Researcher: The target is a bacterial DUF1330 domain-containing protein: MAVNPTGEALKKFLEEDPGGPVVMLNLLRFAPGGRKPYAEYAREVAKRFSARYGVEVLYAGEGSTALVAEDGQAWDAVMLVRYPSREAFSRMVADPEYREVTGLRTQALTEAVLQATTPWNPGARPREDAG

The starting minibinder is: MSEKEKSELRKKNLIEFTSVLEDTIEKVKKGLINLKEFEKNIDELIKKAEKMSPEDASIWLYFALSNMKDAGVDEKFYKLAVKKVEEYLSQ

This is the structural model for those sequences.
Amino acid sequence: MAVNPTGEALKKFLEEDPGGPVVMLNLLRFAPGGRKPYAEYAREVAKRFSARYGVEVLYAGEGSTALVAEDGQAWDAVMLVRYPSREAFSRMVADPEYREVTGLRTQALTEAVLQATTPWNPGARPREDAG
Amino acid sequence: MSEKEKSELRKKNLIEFTSVLEDTIEKVKKGLINLKEFEKNIDELIKKAEKMSPEDASIWLYFALSNMKDAGVDEKFYKLAVKKVEEYLSQ
């Protein structure tokens, strides 16, 4: 579980940046009783950092029936969080004030995925290949 | 300089900073660097941070210290890094 990104992770994240906003996928598995510290973490982020770093929760949902899943592919919660840039996200997680509250997230979770995504139009027709 | 060019420069500066940080931590953990060489690398981190805004420099230099602590960098190396970073930020 990555609570504090390493320099290696941030370097790769920034090198792969296509520019523009980034939507971070969060897949969460709660520790016993973890919903309470996670809720406090979320309130702290909303209160202290969202305006400063442009944090926008686009979607948050509890996991329900896993209709198609292998072992370990069902999650307790899913969040999509938008940042105005990969730089903004990186500055937030590097901020010493933010690091004061990351313990709540660590306490809350047994497993998590935090993954950058980029826009995709799955229904778009492929462009004709000139070659 | 356009806003797009300024943004790309800031990103380039961050990538360079994180590259020096990553390299420094790796060398300390592998025992490939002495204290004098480490100090030179800390000076380089500060030099990269000087290319940033004062706010960003503070954020990223403290990030570097936190990463060194979390990585278990030996106490004498860590104390030197703290001293140099705090001296710079107190200016």
């Amino acid at each position: 579980m990555a609570v504090n990104p390493t320099g290696e992770a941030l370097k790769k994240f920034l090198e792969e940046d296509p520019g523009g906003p980034v939507v971070m996928l969060n897949l969460l598995r709660f520790a016993p009783g973890g919903r309470k510290p996670y809720a406090e973490y979320a309130r702290e982020v909303a209160k202290r950092f969202s305006a400063r770093y442009g944090v926008e929760v686009l979607y948050a949902g509890e996991g329900s029936t896993a209709l198609v899943a292998e072992d370990g592919q069902a999650w307790d919660a899913v969040m999509l969080v938008r940042y105005p840039s990969r730089e903004a996200f990186s500055r937030m997680v590097a901020d010493p004030e933010y690091r004061e509250v990351t313990g709540l997230r660590t306490q809350a979770l047994t497993e998590a995925v935090l993954q950058a995504t980029t826009p995709w139009n799955p229904g778009a027709r492929p462009r004709e290949d000139a070659g | 300089m356009s806003e797009k060019e300024k943004s790309e420069l800031r990103k380039k500066n961050l990538i360079e900073f994180t590259s020096v940080l990553e390299d420094t931590i790796e060398k300390v953990k592998k025992g490939l660097i002495n204290l004098k060489e480490f100090e030179k690398n800390i000076d380089e981190l500060i030099k990269k941070a000087e290319k940033m805004s004062p706010e960003d420099a503070s954020i990223w230099l403290y990030f570097a210290l936190s990463n060194m602590k979390d990585a278990g960098v030996d106490e004498k190396f860590y104390k030197l890094a703290v001293k140099k970073v705090e001296e710079y930020l107190s200016q």

Modeller: All structures and binding effects here are computed predictions, not experimental measurements.

Researcher: Binder Glu22 lies against target Glu8, binder Asp56 forms a salt bridge with target Arg91, and binder Ile59 rests on target Ala94 and Asp95. How's binding affected by p.Glu22Lys, p.Asp56Tyr and p.Ile59Trp?

Modeller: Very negatively, in the prediction, so the start remains our baseline. The variant has no reliable placement, leaving its contacts unknown. Losing a salt bridge while adding bulky rings may be responsible.

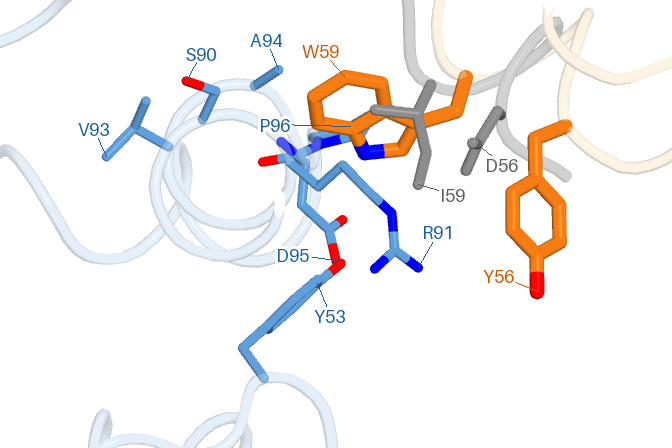
Binder p.Ile59Trp and p.Asp56Tyr are overlaid on the earlier pose near target Arg91, Ala94 and Asp95, with old side chains gray, new ones orange and target residues blue. Dashes in these pictures mark polar contacts in a single prediction; some don't hold up in repeat predictions, and the text doesn't count them.

Researcher: Binder Arg10 and Lys11 pair with target Glu87 and Asp17, and binder Ser66 hydrogen-bonds to target Arg99. Would p.Arg10Glu, p.Lys11Leu and p.Ser66His be a step backward?

Modeller: Yes, predicted binding worsens, and the baseline stays. The docking is uncertain, but removing positive charges that face acidic target residues, and making one negative, plausibly hurts.

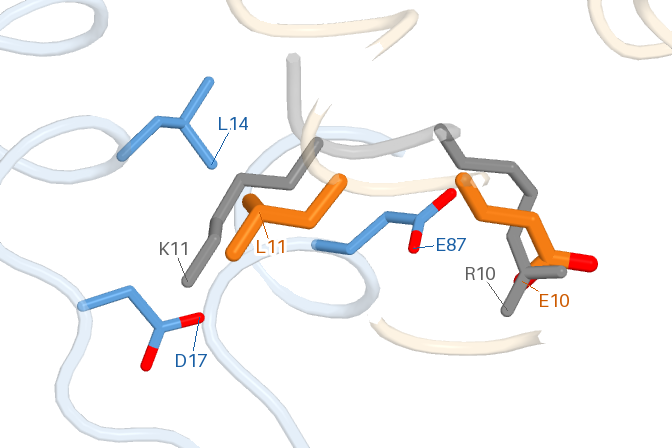
Binder p.Lys11Leu and p.Arg10Glu are shown with target Leu14, Asp17 and Glu87.

Researcher: Binder Thr18 touches target Lys11. What's the binding verdict on p.Thr18Leu?

Modeller: Favorable: much stronger predicted binding, making this the baseline. Binder Leu18 reaches target Leu10 as well as Lys11. Replacing a short polar side chain with a longer nonpolar one probably buries that patch better, and leucine also suits a helix.

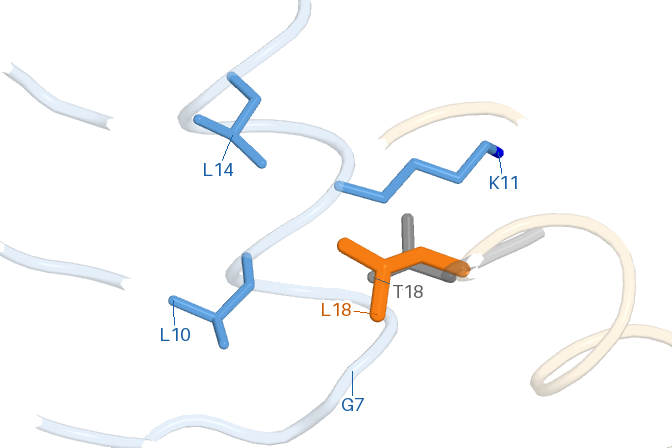
Binder p.Thr18Leu is shown with target Gly7, Leu10, Lys11 and Leu14.

Researcher: Next to that leucine, binder Ser19 meets target Lys11, while binder Phe63, on the third helix, covers target Gly7, Leu10 and Ala94. How's binding affected by p.Leu18His, p.Ser19Gln and p.Phe63Thr?

Modeller: Negatively, by a large predicted margin, so none is kept. No dependable arrangement emerges. The likely cost is stripping hydrophobic cover from target Leu10, though the substitutions can't be judged separately.

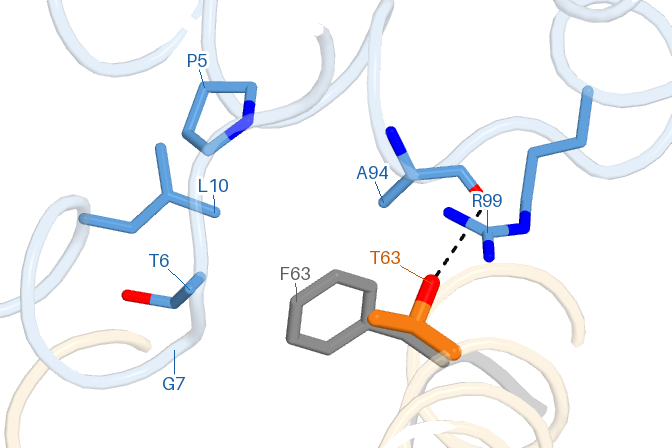
Binder p.Phe63Thr is shown with target Gly7, Leu10 and Ala94.

Researcher: Beside Phe63, binder Tyr62 grazes target Pro96. Would p.Tyr62Phe and p.Phe63Leu be a step backward?

Modeller: Yes, modelled binding worsens sharply, and the baseline holds. Binder Phe62 settles against target Pro96, but binder Leu63 retains only target Ala94. Binder Asn67 also loses its hydrogen bond to the backbone of target Gly7. Leucine may be too small to span the surface the ring covers.

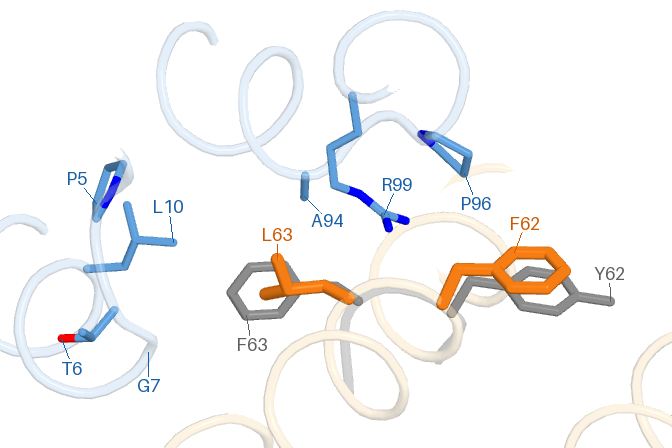
Binder p.Phe63Leu and p.Tyr62Phe are shown with target Gly7, Leu10, Ala94 and Pro96.

Researcher: Binder Glu22 touches target Gly7 and the similarly charged Glu8. What's the verdict on p.Glu22Asp?

Modeller: Indifferent: no real change in predicted binding, so glutamate stays. The shorter binder Asp22 touches only target Glu8, and the charges are no longer close. Reduced repulsion may offset the lost contact with target Gly7.

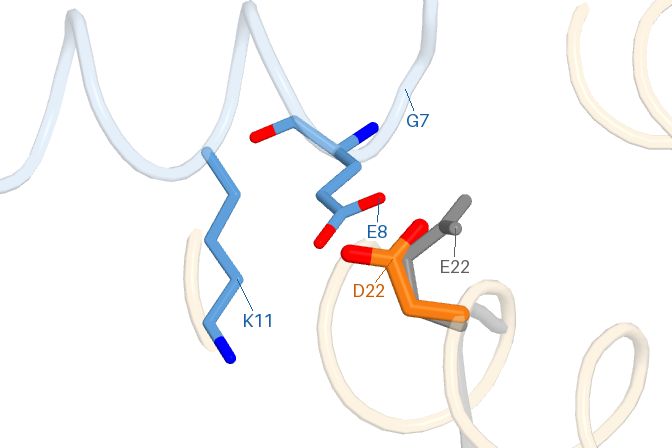
Binder p.Glu22Asp is shown with target Gly7, Glu8 and Lys11.

Researcher: Binder Arg10 and Lys11 still form their salt bridges, and binder Trp60 lies across target Leu10, Ser90, Arg91 and Ala94. How's binding affected by p.Arg10His, p.Lys11Tyr and p.Trp60Tyr?

Modeller: Negatively: the computed drop is large, and the baseline stands. Binder His10 hydrogen-bonds to target Glu87, binder Tyr11 to target Asp17 and the Leu14 backbone, and binder Tyr60 to target Ser90. These bonds apparently can't replace the charge pairs and tryptophan's broad surface.

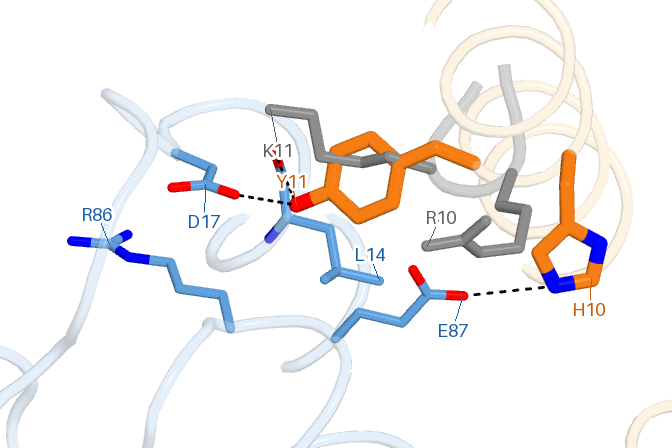
Binder p.Lys11Tyr and p.Arg10His are shown with target Leu14, Asp17 and Glu87.

Researcher: Binder Ser7 just brushes target Glu87, and binder Phe63 still spans target Gly7, Leu10 and Ala94. Would p.Ser7Asn and p.Phe63Asn set the binder back?

Modeller: Yes, binding is predicted to weaken, so neither is kept. Binder Asn7 makes no lasting contact, and binder Asn63 reaches only target Ala94. Binder Trp60 also slips off target Leu10, so poorer burial of that leucine is a likely cause.

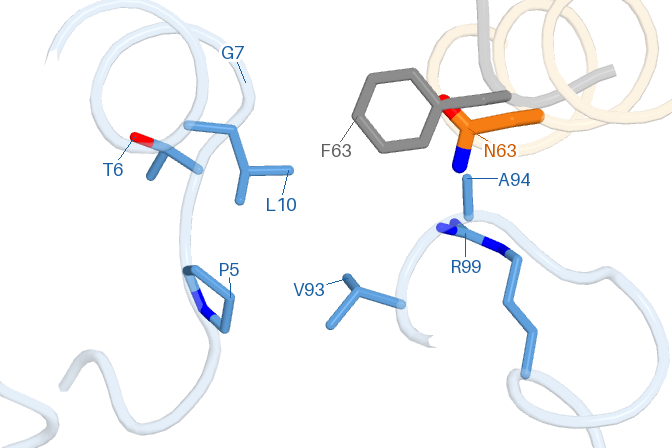
Binder p.Phe63Asn is shown with target Gly7, Leu10 and Ala94.

Researcher: Binder Leu18 and Phe63 both touch target Leu10. What's the verdict on p.Leu18Phe with p.Phe63Tyr?

Modeller: Unfavorable: weaker predicted binding, with the baseline unchanged. Binder Phe18 adds contacts with target Gly7 and Leu14, and binder Tyr63 hydrogen-bonds to the target's Gly7 backbone. However, binder positions 60 and 63 lose target Leu10, and binder Glu55 loses a salt bridge to target Arg91. The added bulk may shift the third helix.

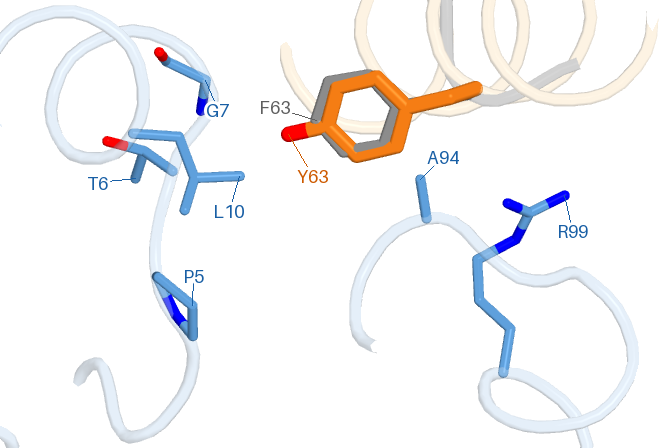
Binder p.Phe63Tyr is shown with target Gly7, Leu10 and Ala94.

Researcher: Binder Leu14 touches the target's own Leu14, and binder Ile59 sits on target Ala94. How's binding affected by p.Leu14Met and p.Ile59Asn?

Modeller: Positively, in the prediction, and both enter the baseline. Binder Met14 extends to target Glu87 and Arg91, binder Asn59 adds target Pro96, and binder Ser7 gains a hydrogen bond to target Glu87. This wider coverage may outweigh contacts that other binder residues lose with target Arg91, but neither substitution can take sole credit.

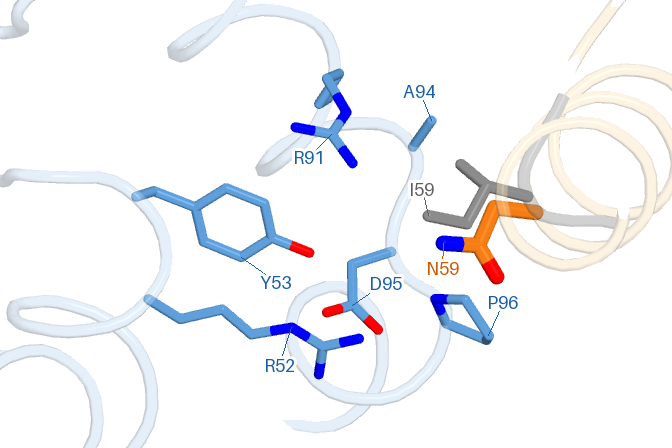
Binder p.Ile59Asn is shown with target Arg91, Ala94 and Pro96.

Researcher: Binder Glu55 now pairs with target Arg52, and binder Phe63 keeps target Gly7, Leu10 and Ala94. Would p.Glu55Lys and p.Phe63Gln be a step backward?

Modeller: Yes, expected binding worsens, so both are dropped. Binder Lys55 finds no stable partner. Binder Gln63 hydrogen-bonds to target Arg99 but leaves target Gly7 and Leu10. The new bond probably doesn't repay the lost salt bridge and ring packing.

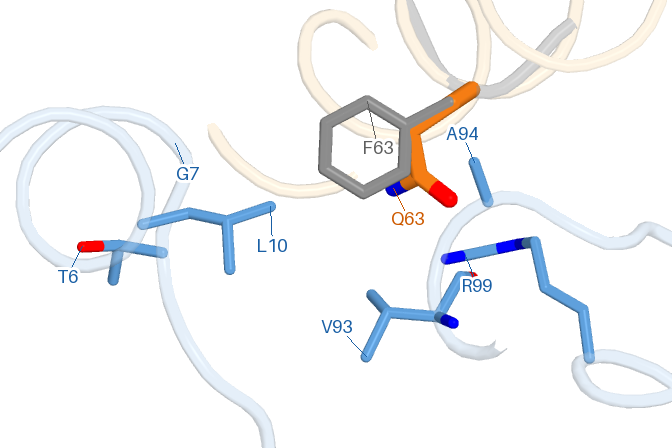
Binder p.Phe63Gln is shown with target Leu10, Ala94 and Arg99.

Researcher: Binder Trp60 now contacts target Leu10, Ser90 and Ala94. What's the verdict on p.Trp60Phe?

Modeller: Indifferent: predicted binding is about the same, and tryptophan stays. Binder Phe60 loses target Leu10, while binder Tyr62 and Phe63 gain target Pro96 and Val93, respectively. The neighboring rings seem to compensate.

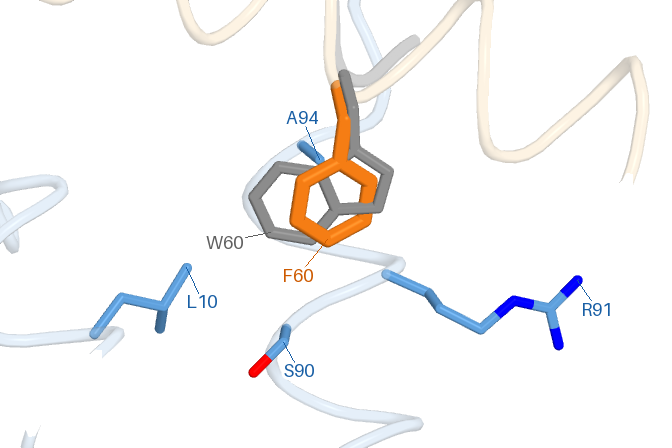
Binder p.Trp60Phe is shown with target Leu10, Ser90, Arg91 and Ala94.

Researcher: Binder Arg10 pairs with target Glu87, binder Leu18 covers target Leu10 and Lys11, and binder Glu22 meets target Glu8. How's binding affected by p.Arg10Lys, p.Leu18Phe and p.Glu22Val?

Modeller: Very negatively, as modelled, so the baseline holds. Binder Lys10 touches target Glu87 without a salt bridge, binder Phe18 adds target Leu14, and binder Val22 stays against target Glu8. Binder Ser7 also loses its hydrogen bond. Looser pairing with target Glu87 may contribute, as may the bulk at binder position 18.

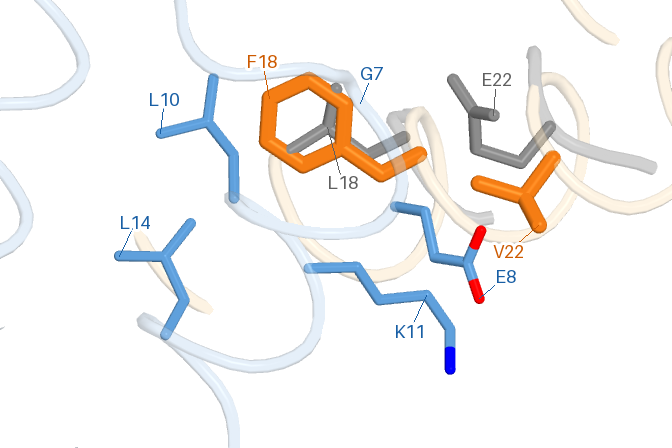
Binder p.Leu18Phe and p.Glu22Val are shown with target Glu8, Leu10, Lys11 and Leu14.

Researcher: Binder Met14 touches target Leu14, Glu87 and Arg91, binder Phe63 covers target Gly7, Leu10 and Ala94, and binder Asn67 skims target Thr6 and Gly7. Would p.Met14Tyr, p.Phe63Tyr and p.Asn67Ser be a step backward?

Modeller: No, a predicted step forward, and all three join the baseline. Binder Tyr14 lies against target Glu87 and Arg91, binder Tyr63 against target Val93 and Ala94, and binder Ser67 just reaches target Arg99. Binder Asp56 loses its salt bridge, and the contacts don't readily explain the gain. Binder Tyr63 also appears in a losing round, so its value may depend on its neighbors.

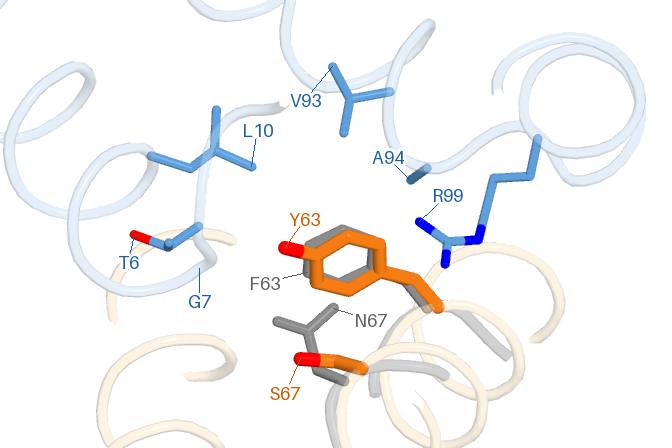
Binder p.Phe63Tyr and p.Asn67Ser are shown with target Gly7, Val93, Ala94 and Arg99.

Researcher: Binder Ser66 hydrogen-bonds to target Arg99. What's the verdict on p.Ser66Glu?

Modeller: Indifferent: no real change in computed binding, so serine stays. Binder Glu66 forms a salt bridge with the same arginine. The cost of pulling water off the charges may cancel their attraction.

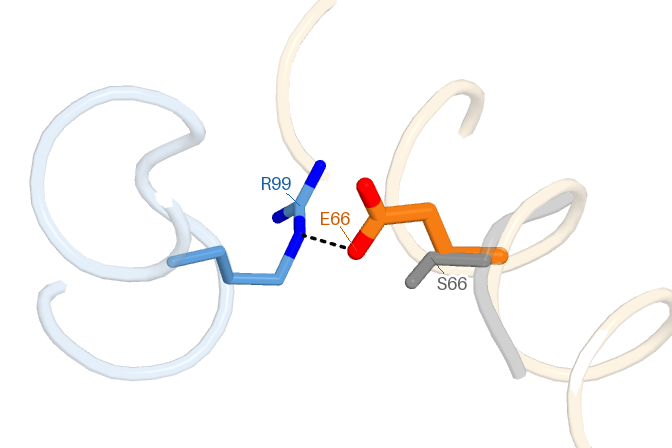
Binder p.Ser66Glu is shown with target Arg99.

Researcher: Binder Ile15 rests on target Leu14 and Glu15, and binder Glu22 on target Gly7 and Glu8. How's binding affected by p.Ile15Leu and p.Glu22Tyr?

Modeller: Negatively, with a large predicted loss, so neither is kept. Binder Leu15 adds target Lys11, while binder Tyr22 hydrogen-bonds to target Glu8 and leaves Gly7. These contacts don't account for so steep a fall.

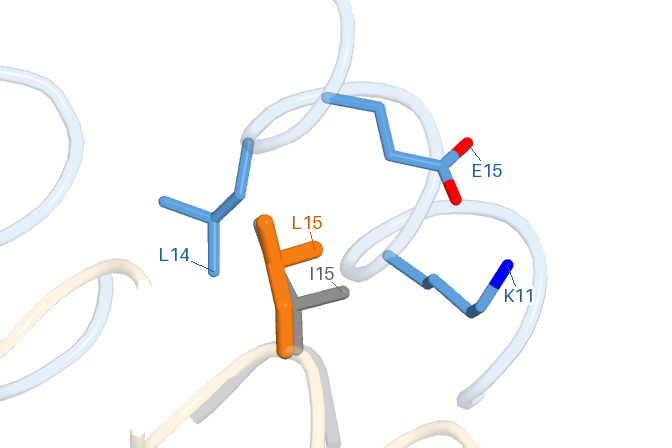
Binder p.Ile15Leu is shown with target Lys11, Leu14 and Glu15.

Researcher: Which design ranks best overall?

Modeller: The one carrying p.Leu14Tyr, p.Thr18Leu, p.Ile59Asn, p.Phe63Tyr and p.Asn67Ser. It has a confidently modelled interface and is predicted to bind far better than the start. Its sequence is: MSEKEKSELRKKNYIEFLSVLEDTIEKVKKGLINLKEFEKNIDELIKKAEKMSPEDASNWLYYALSSMKDAGVDEKFYKLAVKKVEEYLSQ

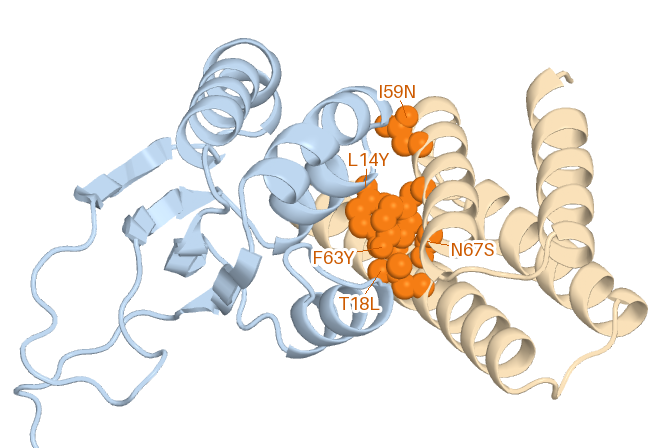
The whole final complex shows the target in pale blue and the binder in pale orange, with side chains that differ from the start as orange spheres.

Researcher: What does this target want from a binder?

Modeller: The predictions favor a hydrophobic center. On the binder's first helix, Ile15 covers target Leu14, and Leu18, the only substitution shown to help on its own, covers target Leu10 and Lys11. On the third helix, they favor aromatic rings around target Ala94: tryptophan or phenylalanine at binder position 60, and phenylalanine or, in the right company, tyrosine at 63. Binder Tyr14, Asn59 and Ser67 are supported only in combination.

Around that center, they favor complementary charges: binder Arg10 and Lys11 facing target Glu87 and Asp17, and binder Asp70, with serine or glutamate at 66, facing target Arg99.

They disfavor nonaromatic residues at binder position 63, histidine or phenylalanine at 18, nonacidic replacements at 22, and losing the first helix's salt bridges, although all of these warnings come from combined substitutions. An added hydrogen bond or salt bridge is no guarantee of better predicted binding, especially when it costs hydrophobic packing.